A nanobody against the toxin RelE

The surface of the Bacilli toxin RelE that this nanobody covers is formed by two helices and a neighboring strand, with hydrophobic side chains lying among charged ones. Every structure and outcome here reflects a computational model's reading of the interface, and none is a laboratory measurement.

The target: MKKYNFDVYEKENGEAPFLEYLDSLDVKSRAKILRAITIVEDFGVHSPPGYIDHLDDGIYELRVKFSSNIFRCLYFHFSNNKYIITHGFTKKTQKTPSREITKSKEYRKDYLERKGDKDEK

The starting nanobody: EVQLVESGGGLVQAGGSLRLFCAASGFAVSDIGVSWLRQAPGKRREWVALIDSEGLLLYADSVKDRFTISRDNAKNTVSLQMNSLKPEDTAIYFCARTYLISLSVLTLAFQYWGQGTQVTVSS

Predicted complex (target, then binder):
């Protein structure tokens, strides 16, 4: 009984910002992020404290703390139990920069326009 | 530059075997997963098998117990051993660099594709 089902946003040209982010990380950090995604899929809102947070206007954050870094994956709810990861970034501070939230909203807009599913927004 | 190049395709009779190879450059096959996918004439591309960075092996139900994915870190290659081939296995086979996003619902994200190698299984 999965709470969340994550998928990854792709730009019109096929590039996926989240995959580019994963490519930039070392193997251990990458593995920690992918493991955290699995945990959040199993538990959803009941995920352990510190794993997820609502940021703004339906933009959520999955957080992974490892090696004094905080790896952050921004995502939004699409429909049913499907959630779309827009991109990731690394920050050591607690607060997510507003620029990253804006970027996630821009990617969400692009995703929804190309899927043609206007009923969800 | 990340590249993947498939080889080993050909014509084989039903019940026969064939081994495909995927040569990778620009990344280590031990660090990021690789999948095989295939596209039969007039059909959508379908996922066939994955070996991920942790060595997890996953197969589509249609090929389970007939196909075996493996990798050779020294040669930086991934291979697909295909046994008990059927005419419905006829397709262009592609390898793709793959992240396993979700094991629970099997969400795979594919990056960097090879050009494909034709496998034709005669009845």
């Amino acid at each position: 009984m999965k709470k969340y089902n994550f998928d990854v946003y792709e730009k019109e040209n096929g590039e996926a910002p989240f995959l580019e982010y994963l490519d930039s990380l070392d193997v251990k950090s990458r593995a920690k992020i992918l493991r955290a995604i699995t945990i959040v899929e199993d538990f959803g809102v009941h995920s352990p404290p510190g794993y997820i947070d609502h940021l703004d206007d339906g933009i959520y954050e999955l957080r992974v703390k490892f090696s004094s870094n905080i790896f952050r994956c921004l995502y939004f709810h699409f429909s049913n139990n499907k959630y779309i990861i827009t991109h990731g970034f690394t920050k050591k501070t607690q607060k997510t920069p507003s620029r990253e939230i804006t970027k996630s909203k821009e990617y969400r807009k692009d995703y929804l326009e190309r899927k043609g599913d206007k009923d969800e927004k | 530059e990340v590249q993947l190049v498939e080889s080993g395709g050909g014509l084989v009779q039903a019940g026969g075997s064939l081994r495909l190879f995927c040569a990778a450059s620009g990344f280590a096959v031990s660090d990021i997963g690789v999948s095989w996918l295939r596209q039969a004439p007039g059909k959508r591309r379908e996922w066939v098998a994955l070996i991920d960075s942790e060595g997890l092996l996953l197969y589509a139900d249609s090929v389970k117990d007939r196909f075996t994915i493996s990798r050779d870190n020294a040669k930086n290659t991934v291979s697909l051993q295909m046994n008990s081939l059927k005419p419905e296995d006829t397709a262009i086979y592609f390898c793709a660099r793959t992240y396993l996003i979700s094991l629970s619902v099997l969400t795979l994200a594919f990056q960097y594709w090879g050009q494909g190698t034709q496998v034709t299984v005669s009845s």

Numbering is sequential along each chain, not by an antibody scheme. Most starting contacts come from the binder's third binding loop, CDR3. Its Tyr99 lies against target Leu19, Leu22 and Arg30, while its Arg97, Tyr99 and Gln111 make polar contacts with target Asp23. Each trial makes replacements in the binder and is compared with the reference, the best design so far.

Trial 1 changes leucine 100 to phenylalanine and serine 102 to glycine in CDR3, and predicted affinity falls sharply. In the reference, Leu100 only grazes target Leu34, and Ser102 hydrogen-bonds to target Glu41. The variant cannot be placed reliably, so the cause could be added bulk, a missing hydroxyl or a looser loop.

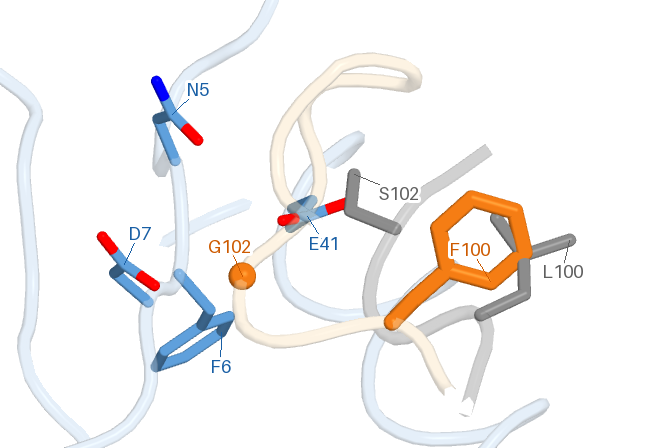
Serine 102 to glycine and leucine 100 to phenylalanine, overlaid on the reference pose, with old side chains gray, new ones orange, and target Asn5, Phe6, Asp7 and Glu41 blue. Only one of the repeated predictions is pictured each time, with dashes for its possible hydrogen bonds; the text follows the consensus of the predictions, so the two can differ.

Trial 2 changes isoleucine 32 to tyrosine in CDR1 and serine 53 to methionine in CDR2. Predicted affinity rises sharply, making this the reference. Tyr32 rests on target Arg30 as isoleucine did, and Met53 joins it where serine had no stable contact. Binder Glu54 gains contact with target Ala31, though binder Tyr99 loses a hydrogen bond to Arg30. Fuller coverage of this helix may explain the gain, which belongs to the pair.

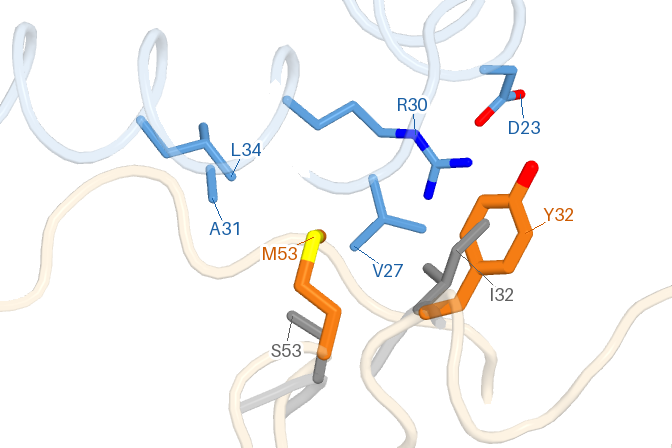
Isoleucine 32 to tyrosine and serine 53 to methionine, with target Val27, Arg30 and Ala31.

Trial 3, tyrosine 32 to tryptophan with glutamine 111 to asparagine in CDR3, is far inferior by the score. Trp32 touches target Asp23 as well as Arg30, but binder Tyr99 no longer lies against that arginine. The shorter Asn111 keeps the hydrogen bond to Asp23 and loses target Leu19. Crowding by the larger ring and lost reach are both plausible causes.

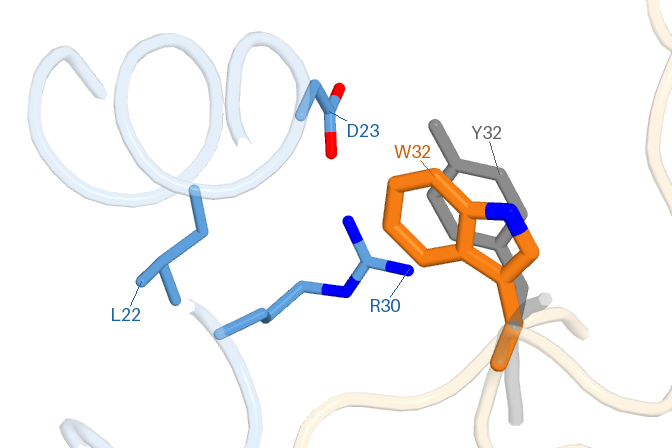
Tyrosine 32 to tryptophan, with target Leu22, Asp23 and Arg30.

In trial 4, leucine 57 to threonine in CDR2 comes with serine 104 to arginine in CDR3, and predicted affinity decreases. Neither residue at 57 holds a contact with the target. Arg104 stays against target Lys2 and adds a salt bridge to target Asp42, so the contacts do not explain the loss.

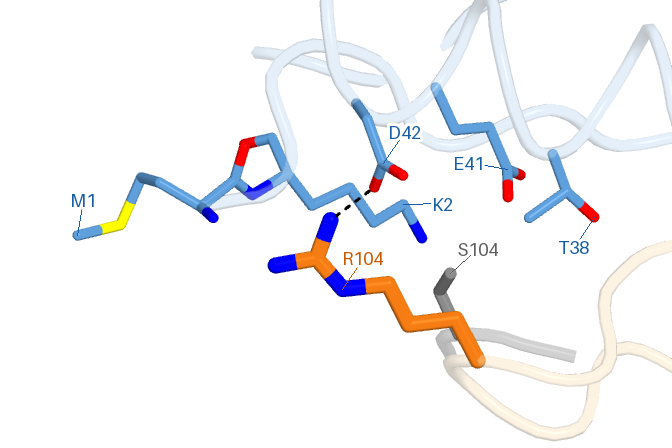
Serine 104 to arginine, with target Lys2, Glu41 and Asp42.

Trial 5 changes tyrosine 99 to alanine and serine 104 to tryptophan. Predicted affinity falls steeply, and no dependable pose emerges. Alanine lacks both the ring that covers target Leu19, Leu22 and Arg30 and a hydroxyl to offer target Asp23. That is a likely cost, although a bulky tryptophan near target Lys2 may contribute.

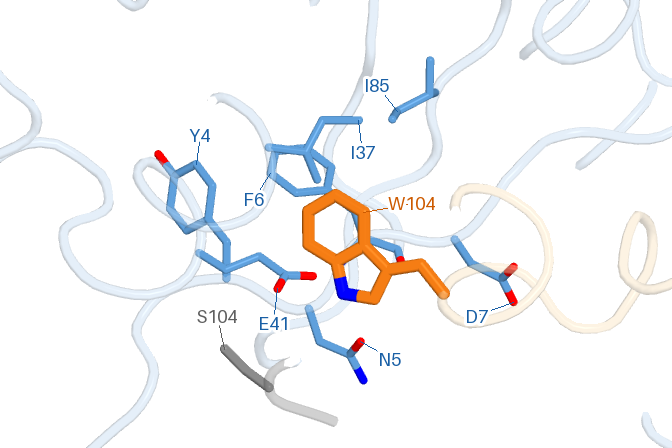
Serine 104 to tryptophan, overlaid on the reference pose, with target Tyr4, Asn5, Phe6 and Glu41.

Trial 6 makes one CDR3 replacement, valine 105 to serine. Predicted affinity increases, and the variant becomes the reference. Valine lay against target Asn5, whereas serine touches target Lys2 and hydrogen-bonds to target Glu41. Binder Ser104 also gains a bond to Glu41, and binder Ile101 reaches target Ile37. A small polar residue seems to suit this charged edge better than a branched hydrophobic one.

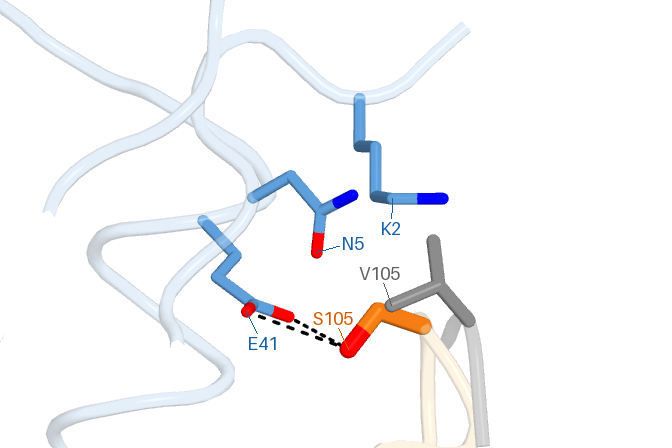
Valine 105 to serine, with target Lys2, Asn5 and Glu41.

Trial 7 pairs tyrosine 99 to isoleucine with leucine 103 to asparagine, and is far inferior by the score. Ile99 touches target Leu22 and Leu34 but gives up Leu19, Arg30 and hydrogen bonding to Asp23. Binder Tyr32 picks up Asp23, apparently without compensating. Position 103 only skims target Thr38 in either form, so suspicion falls mainly on 99.

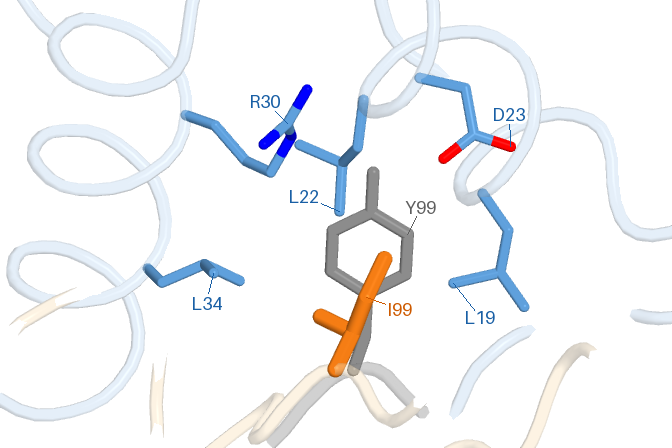
Tyrosine 99 to isoleucine, with target Leu19, Leu22, Asp23, Arg30 and Leu34.

Trial 8 changes serine 102 to threonine and serine 105 to glycine. Predicted affinity is essentially unchanged, and the reference stays. Thr102 keeps the bond to target Glu41 and adds packing there and on target Ile37 and Thr38, while binder Ile101 loses Ile37. Gly105 leaves target Lys2 but bonds to Glu41 through its backbone. Gains and losses may cancel.

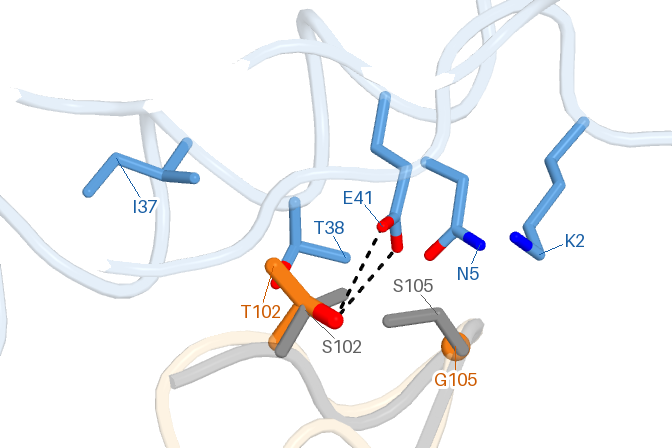
Serine 102 to threonine and serine 105 to glycine, with target Lys2, Ile37, Thr38 and Glu41.

Trial 9, leucine 57 to isoleucine with alanine 109 to arginine in CDR3, is superior by the score, and both replacements enter the reference. Alanine touched only target Leu19. Arginine keeps that contact, adds target Val8 and forms salt bridges with target Asp7 and Glu10. Binder Met53 and Tyr99 gain target Leu34, and Tyr99 regains its bond to target Arg30, while binder Ile101 loses target Ile37 and binder Ser104 and Ser105 lose bonds to target Asp42 and Glu41, respectively. Since position 57 still has no stable contact, charge pairing at 109 is the likelier explanation.

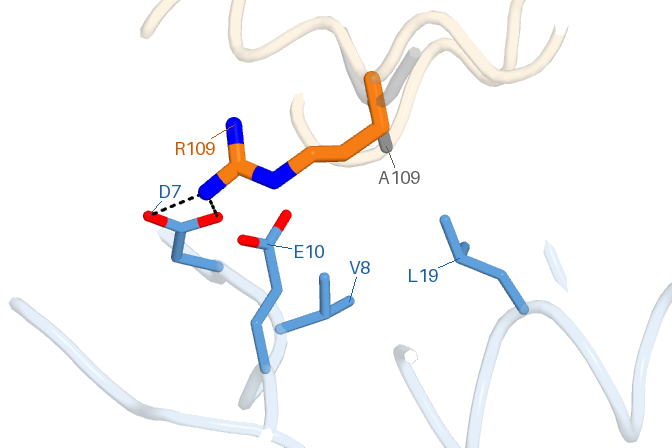
Alanine 109 to arginine, with target Asp7, Val8, Glu10 and Leu19.

With tyrosine 99 to phenylalanine and isoleucine 101 to proline, trial 10 brings a large decrease in predicted affinity. The pose is too uncertain to read. Phenylalanine lacks the hydroxyl available for bonding to target Asp23, and proline may bend the loop where Ile101 lay along target Phe6, Asp7 and Val8. The effects cannot be separated.

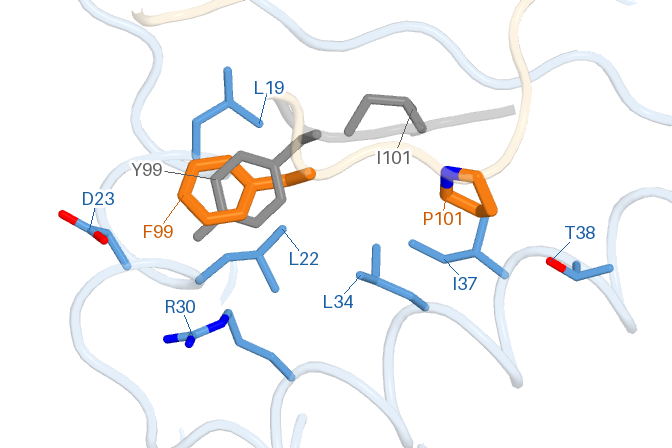
Tyrosine 99 to phenylalanine and isoleucine 101 to proline, overlaid on the reference pose, with target Leu19, Asp23, Arg30 and Leu34.

Trial 11 changes tyrosine 99 to histidine and serine 102 to tryptophan, and predicted affinity falls sharply, again without a reliable pose. Histidine is shorter and more polar, perhaps a poor match for the target's leucines. Tryptophan may not fit where serine bonded to target Glu41.

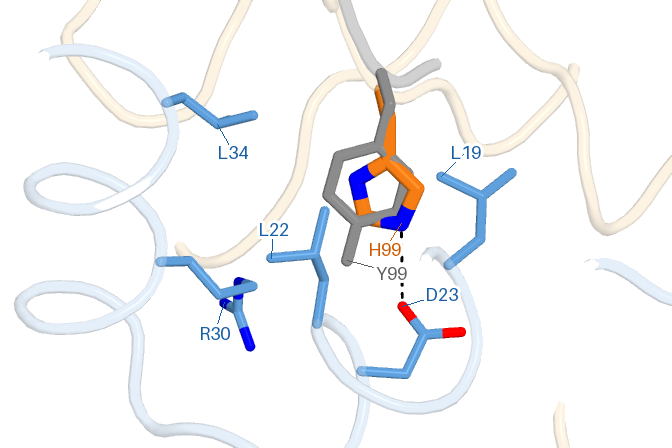
Tyrosine 99 to histidine, overlaid on the reference pose, with target Leu19, Leu22, Asp23 and Arg30.

Trial 12, isoleucine 101 to valine with glutamine 111 to tyrosine, is inferior by the score. Val101 touches the same strand residues with less bulk. Tyr111 trades the bond to target Asp23 for one to the backbone of target Ala16 and contact with target Leu19. Binder Met53 also loses target Leu34. Either thinner packing or the exchanged bond could be responsible.

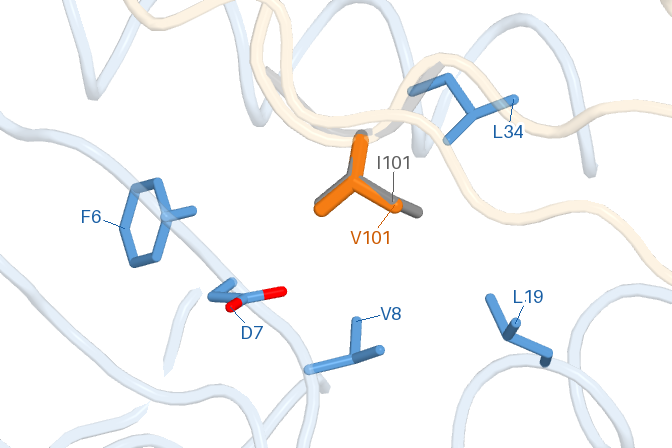
Isoleucine 101 to valine, with target Phe6, Asp7 and Val8.

Trial 13 changes only isoleucine 101 to tyrosine, and predicted affinity decreases greatly. The residue keeps target Val8 but leaves Phe6 and Asp7 for Phe18, Leu19, Leu34 and Ile37, with a backbone bond to Thr38. Meanwhile binder Tyr32 and Tyr99 lose their hydrogen bonds to target Arg30, and binder Met53 loses its packing there. The large ring seems to win its contacts by unsettling others.

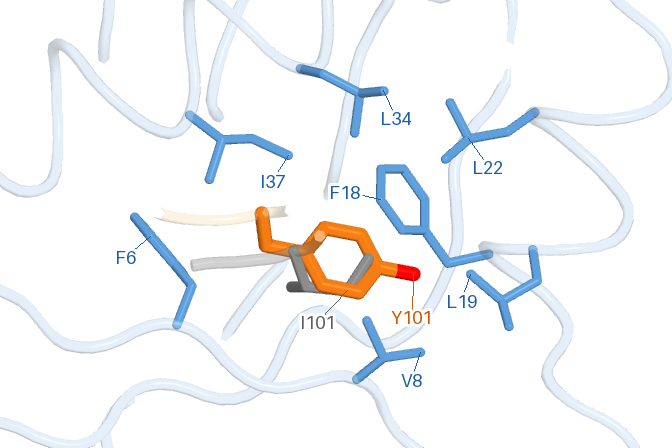
Isoleucine 101 to tyrosine, with target Phe6, Val8, Phe18, Leu19, Leu34 and Ile37.

Trial 14, tyrosine 99 to proline, is far inferior by the score and yields no trustworthy pose. Here a change at 99 is enough by itself, although proline may distort the backbone as well as remove the ring and hydroxyl that face the target helices.

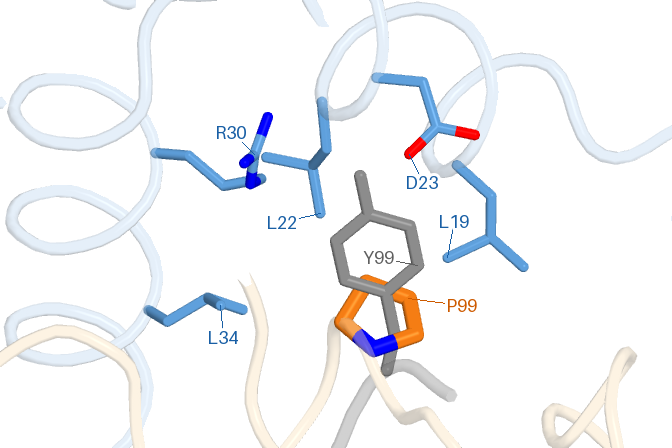
Tyrosine 99 to proline, overlaid on the reference pose, with target Leu19, Leu22, Asp23, Arg30 and Leu34.

In trial 15, arginine 109 to lysine leaves predicted affinity about level, and the reference keeps arginine. Lysine loses target Val8 but preserves contact with Leu19 and the salt bridges to Asp7 and Glu10. This suggests that a long, positively charged side chain is what matters here.

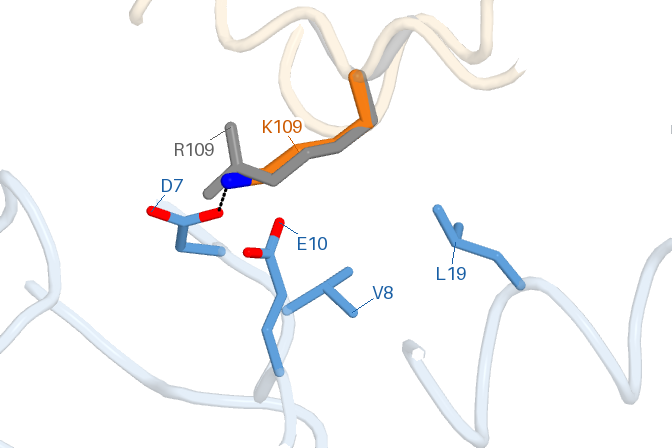
Arginine 109 to lysine, with target Asp7, Val8, Glu10 and Leu19.

Trial 16 changes methionine 53 to lysine and glutamate 54 to tryptophan in CDR2, and predicted affinity falls steeply. Methionine covered target Val27, Arg30, Ala31 and Leu34, whereas lysine merely brushes Val27 and Ala31. Trp54 keeps Ala31 but forfeits a salt bridge to target Arg35, and binder Asp31 and Tyr99 lose bonds to Arg30. Lost packing and a more positive loop facing a basic helix may both contribute.

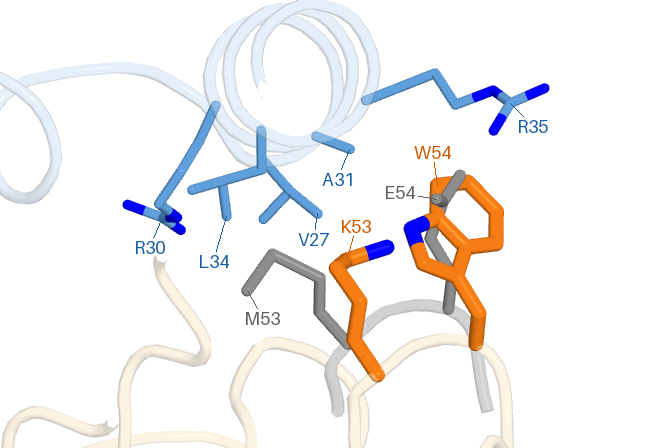
Methionine 53 to lysine and glutamate 54 to tryptophan, with target Val27, Arg30, Ala31, Leu34 and Arg35.

The best design overall comes from trial 9 and carries Tyr32, Met53, Ile57, Ser105 and Arg109. It is far superior to the start by the score, and its interface is predicted with confidence.

Its sequence: EVQLVESGGGLVQAGGSLRLFCAASGFAVSDYGVSWLRQAPGKRREWVALIDMEGLILYADSVKDRFTISRDNAKNTVSLQMNSLKPEDTAIYFCARTYLISLSSLTLRFQYWGQGTQVTVSS

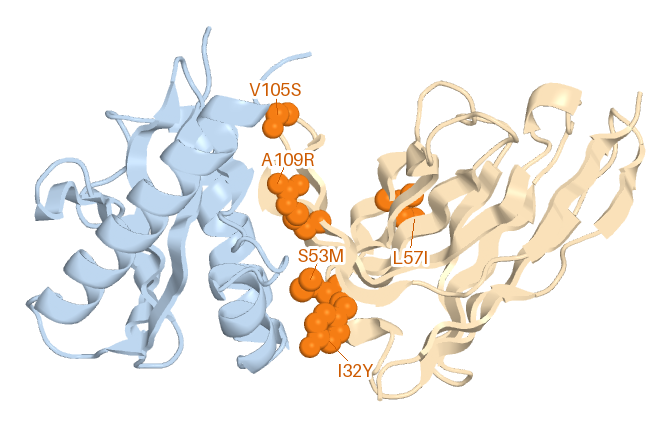
The final complex, with the target pale blue, the binder pale orange and side chains that differ from the start as orange spheres.

The predictions favor a binder centered on Tyr99, which covers target Leu19, Leu22 and Leu34 and hydrogen-bonds to target Asp23 and Arg30, with binder Arg97 and Gln111 also holding Asp23. Along the target's basic helix, they favor Tyr32 at Arg30, a flexible hydrophobic residue at binder position 53, and an acid at 54 facing target Arg35. Along the strand, they favor a medium aliphatic residue, preferably isoleucine, at binder position 101, and arginine or lysine at 109 opposite target Asp7 and Glu10. Near target Glu41, small residues capable of hydrogen bonding suit binder positions 102, 104 and 105.

The predictions argue against replacing Tyr99 or putting a large ring at 101. With less certainty, because those replacements come in pairs, they also argue against tryptophan at 32, lysine at 53 and bulky residues at 102 or 104. New contacts are a poor guide to predicted affinity when they come at the expense of those around target Asp23 and Arg30.